# Mutating a minibinder against an Oligella sigma factor

The target is a sigma-70 family RNA polymerase sigma factor from Oligella, possibly a single domain of it.

Target sequence: MSYINARLEQWAEYVTKQNLVAIGSRRLRCGGMKLYRQEVEAERLTWVKRTHRAVLSLEPELRDVVQLRYLFAWKLQAICEYYGVVESTVSRRLEKARYLIADYFEEERAEV

Starting binder sequence: SEKARLRAELNPVIAEAKAKIKKARENYPDNKKIQNLALKIQIFIERGEVTENPKLLKLFRAELRKKIRELDQLVREAQ

Backbone model:
């Protein structure tokens, strides 16, 4: 589920970075029309909100691990040390969380 | 207990954050910097309200306080 990892990284980046005023900044380059830039930002924000809801829907244990890993950028080793578990356990929790987030997105789309 | 103490330390910060984003949304509806920061603060409020994990309680408190200071600065600049 590589695209889920990218959505979680996008969500975490949005909520942790301040500087998003001046939409269409040099950091976001699009090779198209001016209207394309506004649509890209709106779509990005839509996905941030969807990802936020999906993370909220997780069981507390999975939710906490996702937040430590993505929102606060903890390395797997640090999470293992905090919970007193091996890396395979943390990896399986993250994988299950990403799978459940993918299911959440599919259910949201089906409701349209 | 430590969880109860950390919750008691976080809840006033959440209350302050809620009040400030309410005013910011009302007073600066066309300021995109302020509105984007208010959304980020709202996301951290919602995370902080549901967590029981002691480490996350500490982390959310620190992040909310940081973002409240950033919001105060943006409001001063907008005045």
């Amino acid at each position: 589920m590589s695209y889920i990892n990218a959505r979680l990284e996008q969500w975490a980046e949005y909520v942790t970075k301040q500087n998003l005023v001046a939409i269409g900044s040099r950091r976001l380059r699009c090779g198209g029309m001016k209207l394309y830039r506004q649509e890209v930002e709106a779509e990005r924000l839509t996905w941030v909100k969807r990802t936020h809801r999906a993370v909220l829907s997780l069981e507390p244990e999975l939710r906490d691990v996702v937040q430590l890993r993505y929102l606060f950028a903890w390395k797997l080793q640090a999470i293992c040390e905090y919970y007193g578990v091996v890396e395979s356990t943390v990896s399986r929790r993250l994988e299950k969380a990403r799978y459940l987030i993918a299911d959440y997105f599919e259910e949201e789309r089906a409701e349209v | 207990s430590e969880k109860a103490r950390l919750r008691a330390e976080l809840n006033p910060v959440i209350a302050e954050a809620k009040a400030k984003i309410k005013k910011a949304r009302e007073n600066y509806p066309d300021n995109k910097k302020i509105q984007n920061l208010a959304l980020k603060i709202q996301i951290f409020i919602e995370r902080g309200e549901v967590t029981e994990n002691p480490k996350l309680l500490k982390l959310f408190r620190a992040e909310l306080r940081k973002k409240i200071r950033e919001l105060d600065q943006l409001v001063r600049e907008a005045q």

All structures and binding changes here come from computational prediction, not from measurement.

## Round 1: K to A at position 40, F to L at position 44

On binder helix 2, K40 rests against the target's Y14 and V15 and hydrogen-bonds to the backbone of Y14 and K17. Binder F44 touches target V15 and L71. What follows when both side chains shrink?

Result: Predicted binding is improved, and this becomes the working design. A40 and L44 both touch target V15. Elsewhere, binder N36 and K67 gain hydrogen bonds to target Y14 and T16, respectively, and binder L59 reaches target W74. Smaller side chains may let the helix settle better, though neither mutation can be credited alone.

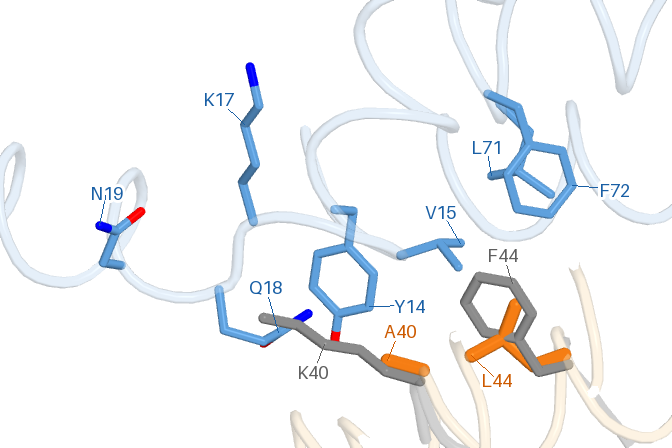
K to A at position 40 and F to L at position 44 near target Y14, V15 and L71, with old side chains gray, new ones orange and target residues blue. The close-ups each come from a single predicted structure, whose polar contacts are dashed; only those that persist from model to model count as bonds in the text.

## Round 2: L to Y at position 59

Binder L59, on helix 3, lies against the target's F72 and W74. How does an aromatic residue fare beside these rings?

Result: Predicted affinity is much lower, so L59 stays. Tyrosine keeps the contact with target F72 but loses W74, suggesting that its ring fits poorly in this version of the interface.

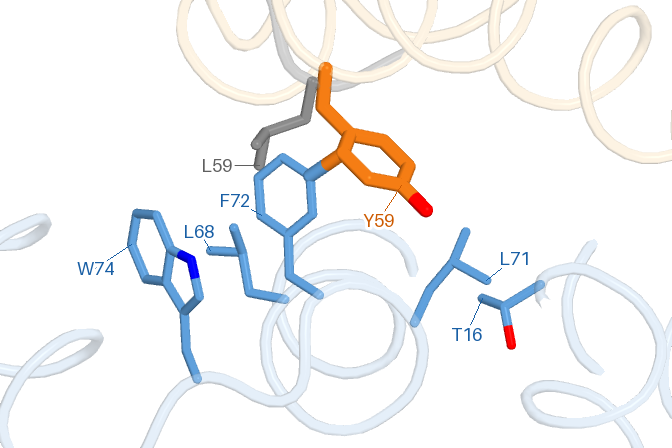
L to Y at position 59, beside target F72 and W74.

## Round 3: E to F at position 46, L to H at position 56

Binder E46, on helix 2, hydrogen-bonds to target H52. On helix 3, L56 nestles among target D64, Q67, L68 and F72. What does placing a ring at each site do?

Result: Predicted binding is sharply reduced, and the pair is dropped. The variant cannot be placed reliably on the target. Phenylalanine cannot make glutamate's hydrogen bond, and histidine brings polarity to a partly hydrophobic site, so either could be responsible.

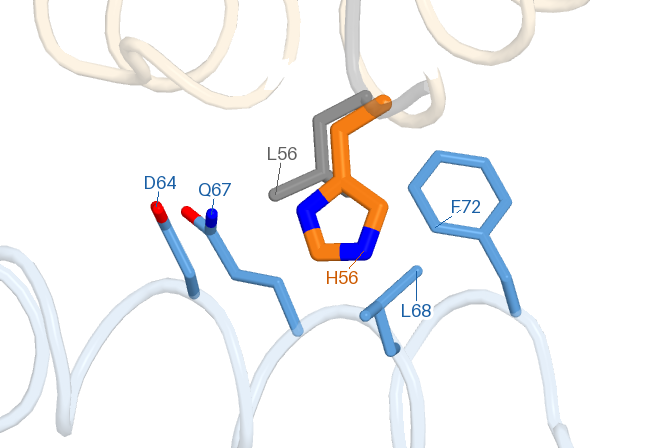
L to H at position 56, laid onto the earlier design's pose among target D64, Q67, L68 and F72.

## Round 4: L to I at position 37

Binder L37, on helix 2, touches Q18 in a target loop. Does it matter where this side chain branches?

Result: Predicted binding is essentially unchanged, and L37 is retained. Isoleucine only grazes target Q18, which suggests that this contact contributes little.

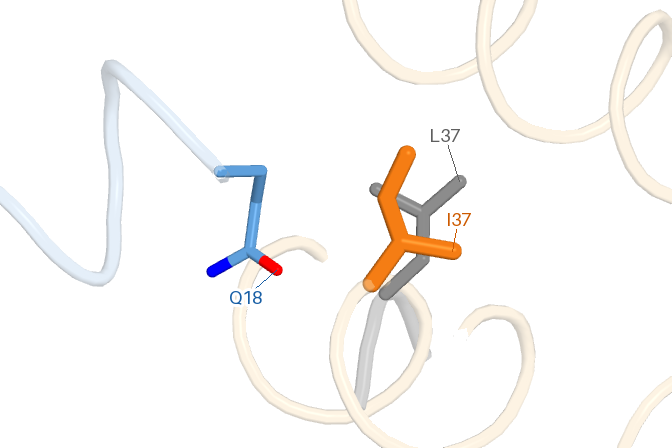
L to I at position 37, next to target Q18.

## Round 5: L to K at position 39

Binder L39, on helix 2, meets the target's Y14, L45 and K49. What is the effect of a positive charge here?

Result: The mutation is computed to be strongly unfavorable and is set aside. Lysine still touches target Y14 and L45 but leaves K49, and binder N36 loses a hydrogen bond to Y14, although binder I43 now reaches that ring. A charge is probably costly beside hydrophobic groups and another lysine.

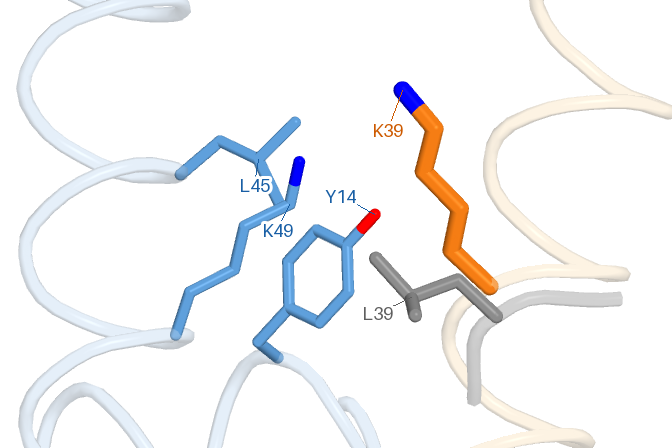
L to K at position 39, with target Y14, L45 and K49.

## Round 6: N to Y at position 36, A to N at position 40

Binder N36, on helix 2, leans on target Y14 and hydrogen-bonds to it, while binder A40 touches target V15. How does the interface respond to larger polar residues at both?

Result: Predicted affinity is far lower, and the working design stands. No dependable bound arrangement emerges. Tyrosine may disrupt the bonding to target Y14, or asparagine may crowd V15, but the effects cannot be separated.

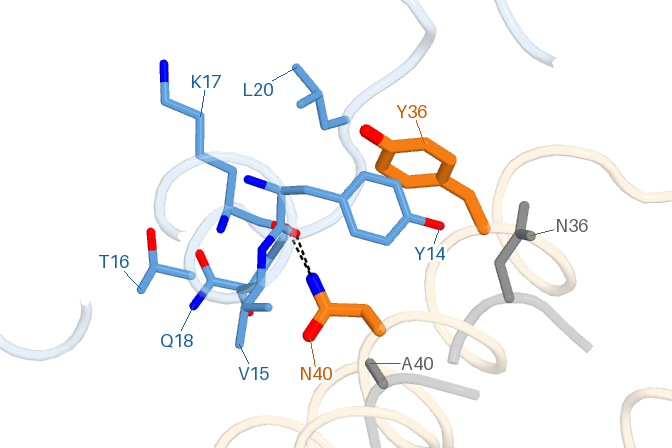
N to Y at position 36 and A to N at position 40, near target Y14, V15 and Q18.

## Round 7: A to I at position 40, E to D at position 46

The methyl group of binder A40 sits against target V15, and binder E46 bonds to target H52. What if the first grows and the second shortens?

Result: Predicted binding is greatly reduced, so neither mutation is kept. The modelled complex is too uncertain to reveal contacts. Branched isoleucine might hold the helix away from the target, and aspartate might fall short of target H52.

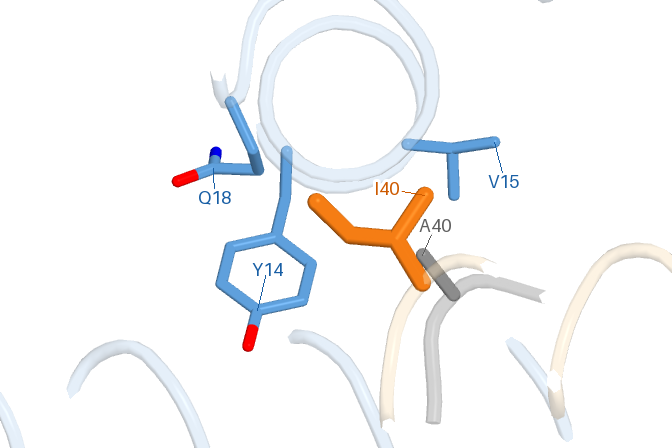
A to I at position 40, facing target Y14, V15 and Q18.

## Round 8: N to W at position 53, K to Q at position 67

In a binder loop, N53 hydrogen-bonds to target Y82 and Y83. Binder K67, on helix 3, bonds to the backbone of target T16. How do a large ring and a neutral amide compare?

Result: The pair is computed to be highly unfavorable and is discarded. The binder's placement is unresolved. Tryptophan plausibly cannot reproduce asparagine's compact bonding to the tyrosines, and glutamine may not reach the target backbone.

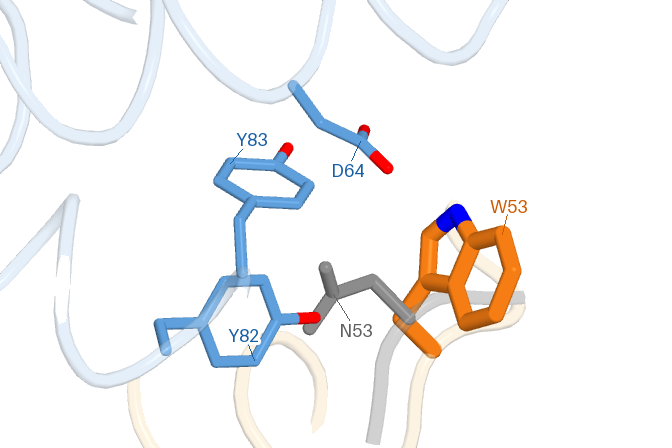
N to W at position 53, by target D64, Y82 and Y83.

## Round 9: I to L at position 43

Binder I43, on helix 2, spans the target's V15 and H52. Leucine has the same atoms but branches farther from the backbone. What does the exchange do?

Result: Predicted affinity is much higher, and L43 joins the working design. It keeps both contacts and adds target Y14. Binder N36 now touches target Q18, while binder R47 reaches target W11 and bonds to the backbone of H52. Leucine's shape seems to seat the whole helix more snugly.

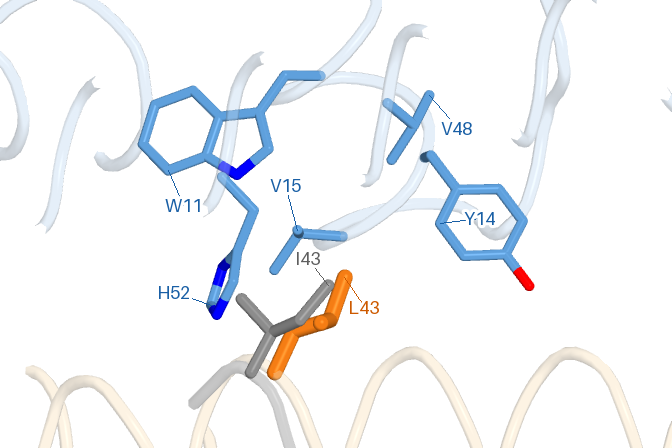
I to L at position 43, amid target W11, Y14, V15 and H52.

## Round 10: A to L at position 40

Binder A40 now contacts both V15 and Q18 of the target. What comes of adding hydrophobic bulk at this position alone?

Result: Predicted binding is severely reduced, and alanine remains. There is no trustworthy bound structure, but this time the loss belongs to position 40. The likeliest reading is that the helix passes too close to the target to accommodate leucine.

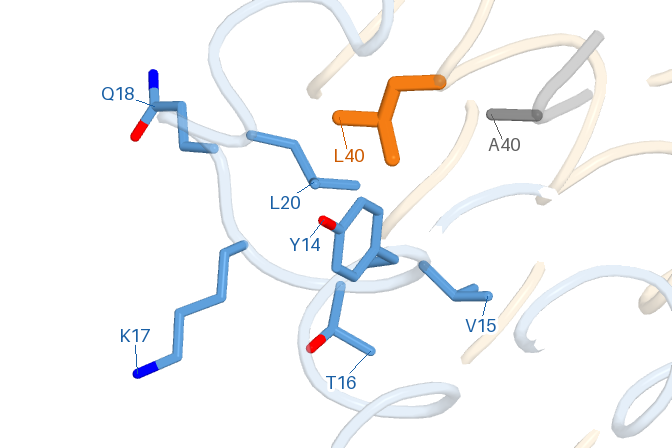
A to L at position 40, opposite target V15 and Q18.

## Round 11: K to R at position 55, K to L at position 67

On helix 3, binder K55 lies along target W74 and Y82, and binder K67 bonds to the backbone of target T16. What happens when one site keeps its charge and the other turns nonpolar?

Result: Predicted affinity is far lower, and both lysines stay. R55 preserves the aromatic contacts, but L67 merely brushes target V15, T16 and Q18. Binder N36 and A40 also lose touch with Q18. Loss of the K67 hydrogen bond is a plausible cause, though arginine may share the blame.

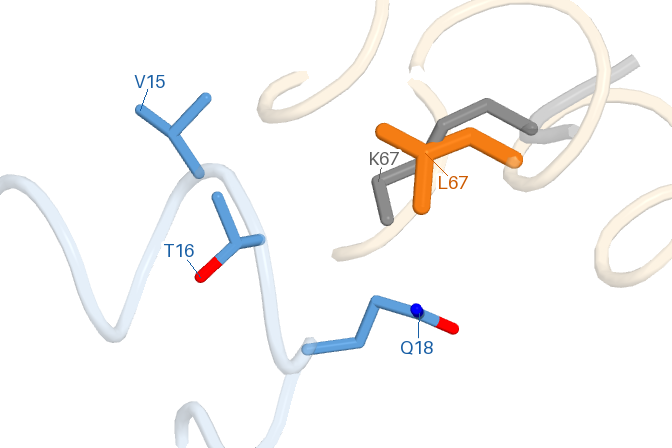
K to L at position 67, near target V15, T16 and Q18.

## Round 12: R to L at position 47, K to M at position 55

Binder R47, on helix 2, touches target W11, H52, V55, L56 and Q67, hydrogen-bonding to Q67 and the H52 backbone. Binder K55 rests on target W74 and Y82. How do uncharged replacements perform?

Result: Predicted binding is improved, and both mutations are carried forward. L47 retains target W11, H52 and L56 without the hydrogen bonds, and M55 keeps lysine's partners. These largely hydrophobic patches may prefer nonpolar side chains, and removing a positive charge near target R63 could help. The share due to each mutation is unknown.

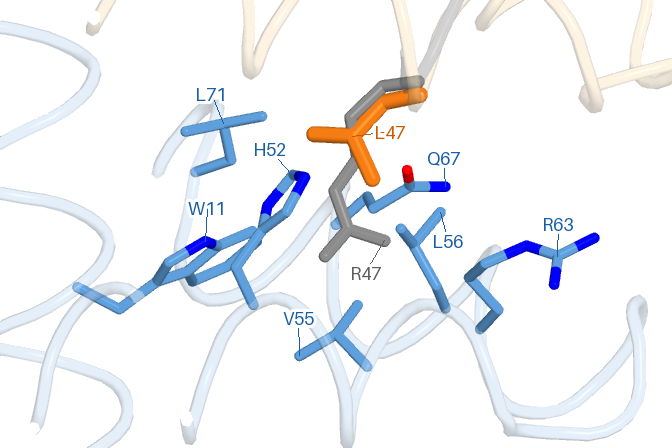
R to L at position 47, among target W11, H52, L56 and R63.

## Round 13: A to W at position 40, K to Y at position 67

Binder A40 touches target V15 and Q18, and binder K67 still bonds to the backbone of target T16. What do aromatic side chains do at these sites?

Result: The combination is computed to be very unfavorable and is not adopted. W40 contacts target Y14 and K17 instead, while Y67 bonds to the backbone of target V15 and T16. Binder N36 loses its packing and hydrogen bonds with target Y14, perhaps displaced by the bulky tryptophan.

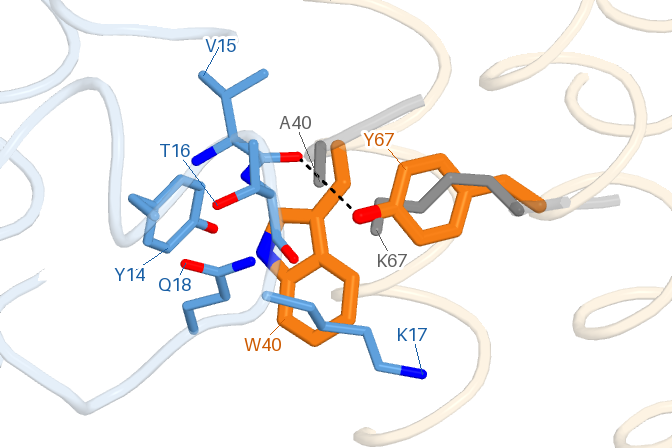
A to W at position 40 and K to Y at position 67, along target Y14 through Q18.

## Round 14: L to V at position 44, E to Q at position 63

Binder L44 contacts target V15, while E63, on binder helix 3, only skims target T16 and F72. Does trimming one and neutralizing the other matter?

Result: Predicted affinity is about the same, so the working design is left alone. V44 nearly loses target V15, Q63 settles against target F72, and binder K67 adds a bond to the V15 backbone. Small gains and losses may cancel.

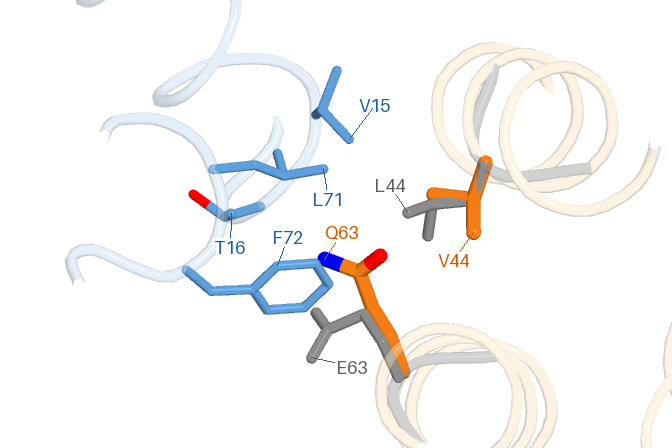
L to V at position 44 and E to Q at position 63, with target V15, T16 and F72.

## Round 15: L to Y at position 59, E to N at position 63

Binder L59 still lies against target F72 and W74, with binder E63 at the fringe of target T16 and F72. How does tyrosine fare in the present design, paired with asparagine?

Result: Predicted binding is effectively unchanged, and the pair is not taken up. Y59 touches both target rings and hydrogen-bonds to W74, while N63 hardly meets F72. Tyrosine loses W74 in round 2, so its fit appears to depend on context, whether N63 or the mutations adopted since.

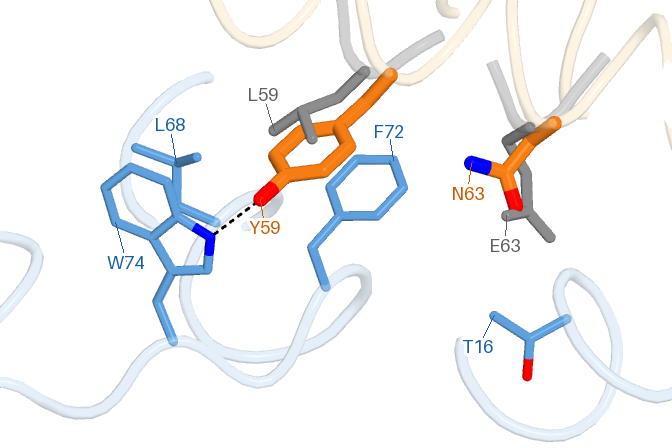
L to Y at position 59 and E to N at position 63, beside target F72 and W74.

## Round 16: N to M at position 36, L to W at position 59

Binder N36 bonds to target Y14 and touches Q18, and binder L59 contacts target F72 and W74. What is the effect of larger hydrophobic residues at both?

Result: The pair is computed to be roughly neutral and is left out. M36 keeps the backbone hydrogen bond to target Y14, loses the side-chain one and reaches target L20. W59 trades target W74 for T16 and L71, and binder N53 loses its bond to target Y83. Added packing may offset the lost bonds.

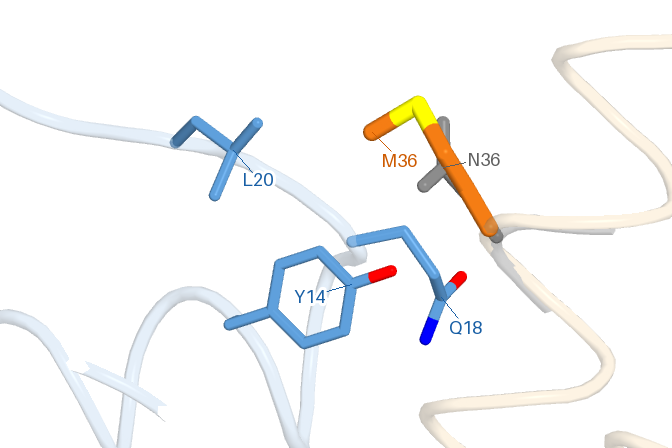
N to M at position 36, near target Y14, Q18 and L20.

## Round 17: L to F at position 39, L to M at position 44

Binder L39 sits against target Y14 and L45, and binder L44 against target V15. What if both change shape but stay nonpolar?

Result: Predicted affinity shows little change, and both leucines remain. F39 adds target K49, M44 makes only glancing contact with V15, and binder N36 loses its packing against target Y14. Together with round 5, this suggests that hydrophobic character matters more than exact shape at position 39.

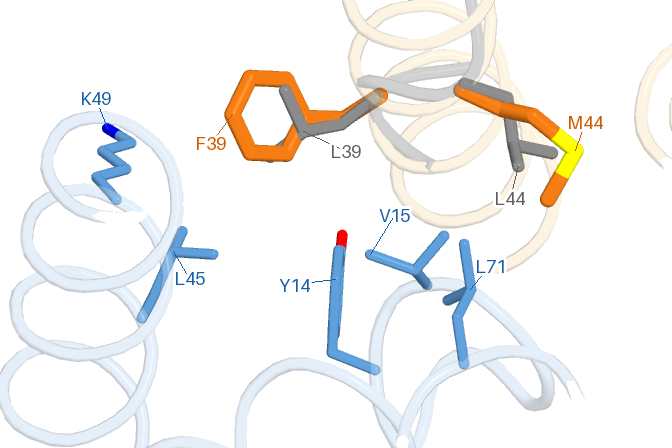
L to F at position 39 and L to M at position 44, with target Y14, V15, L45 and K49.

## What this target wants from a binder

The best design is the working design from round 12, with predicted binding greatly improved over the start. Its new residues are A40, L43, L44, L47 and M55.

Final sequence: SEKARLRAELNPVIAEAKAKIKKARENYPDNKKIQNLALAIQLLIELGEVTENPMLLKLFRAELRKKIRELDQLVREAQ

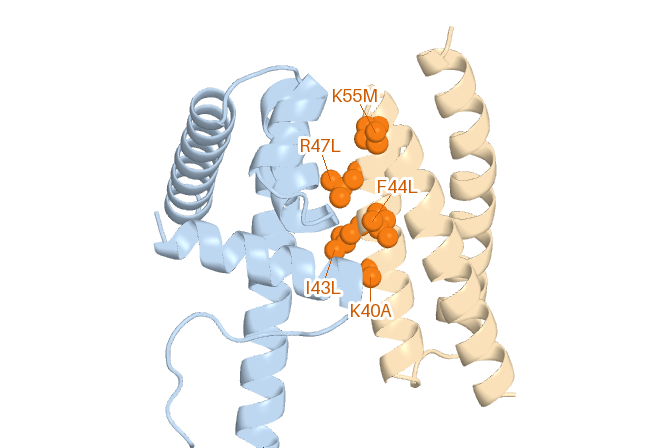
The final complex, with the target pale blue, the binder pale orange and side chains that differ from the start as orange spheres.

The predictions favor a close-fitting, mostly nonpolar face on binder helix 2, set against target W11, Y14, V15, L45 and H52. That means a hydrophobic residue at position 39, small alanine at 40 and leucine at 43, the only gain traced to a single mutation. Leucine at 47 is favored together with methionine at 55. On helix 3, binder M55, L56, L59 and F60 cover the target patch formed by L68, L71, F72, W74 and Y82.

Around this core, the predictions favor keeping binder E46, N53 and K67 as hydrogen-bonding partners for the target's H52, its Y82 and Y83, and its T16 backbone, respectively, although that evidence comes only from paired mutations. Binder positions 37, 44 and 63 tolerate conservative changes, while outcomes at 36 and 59 vary with the residue and its context. The clearest things to avoid are bulk at position 40 and a positive charge at 39.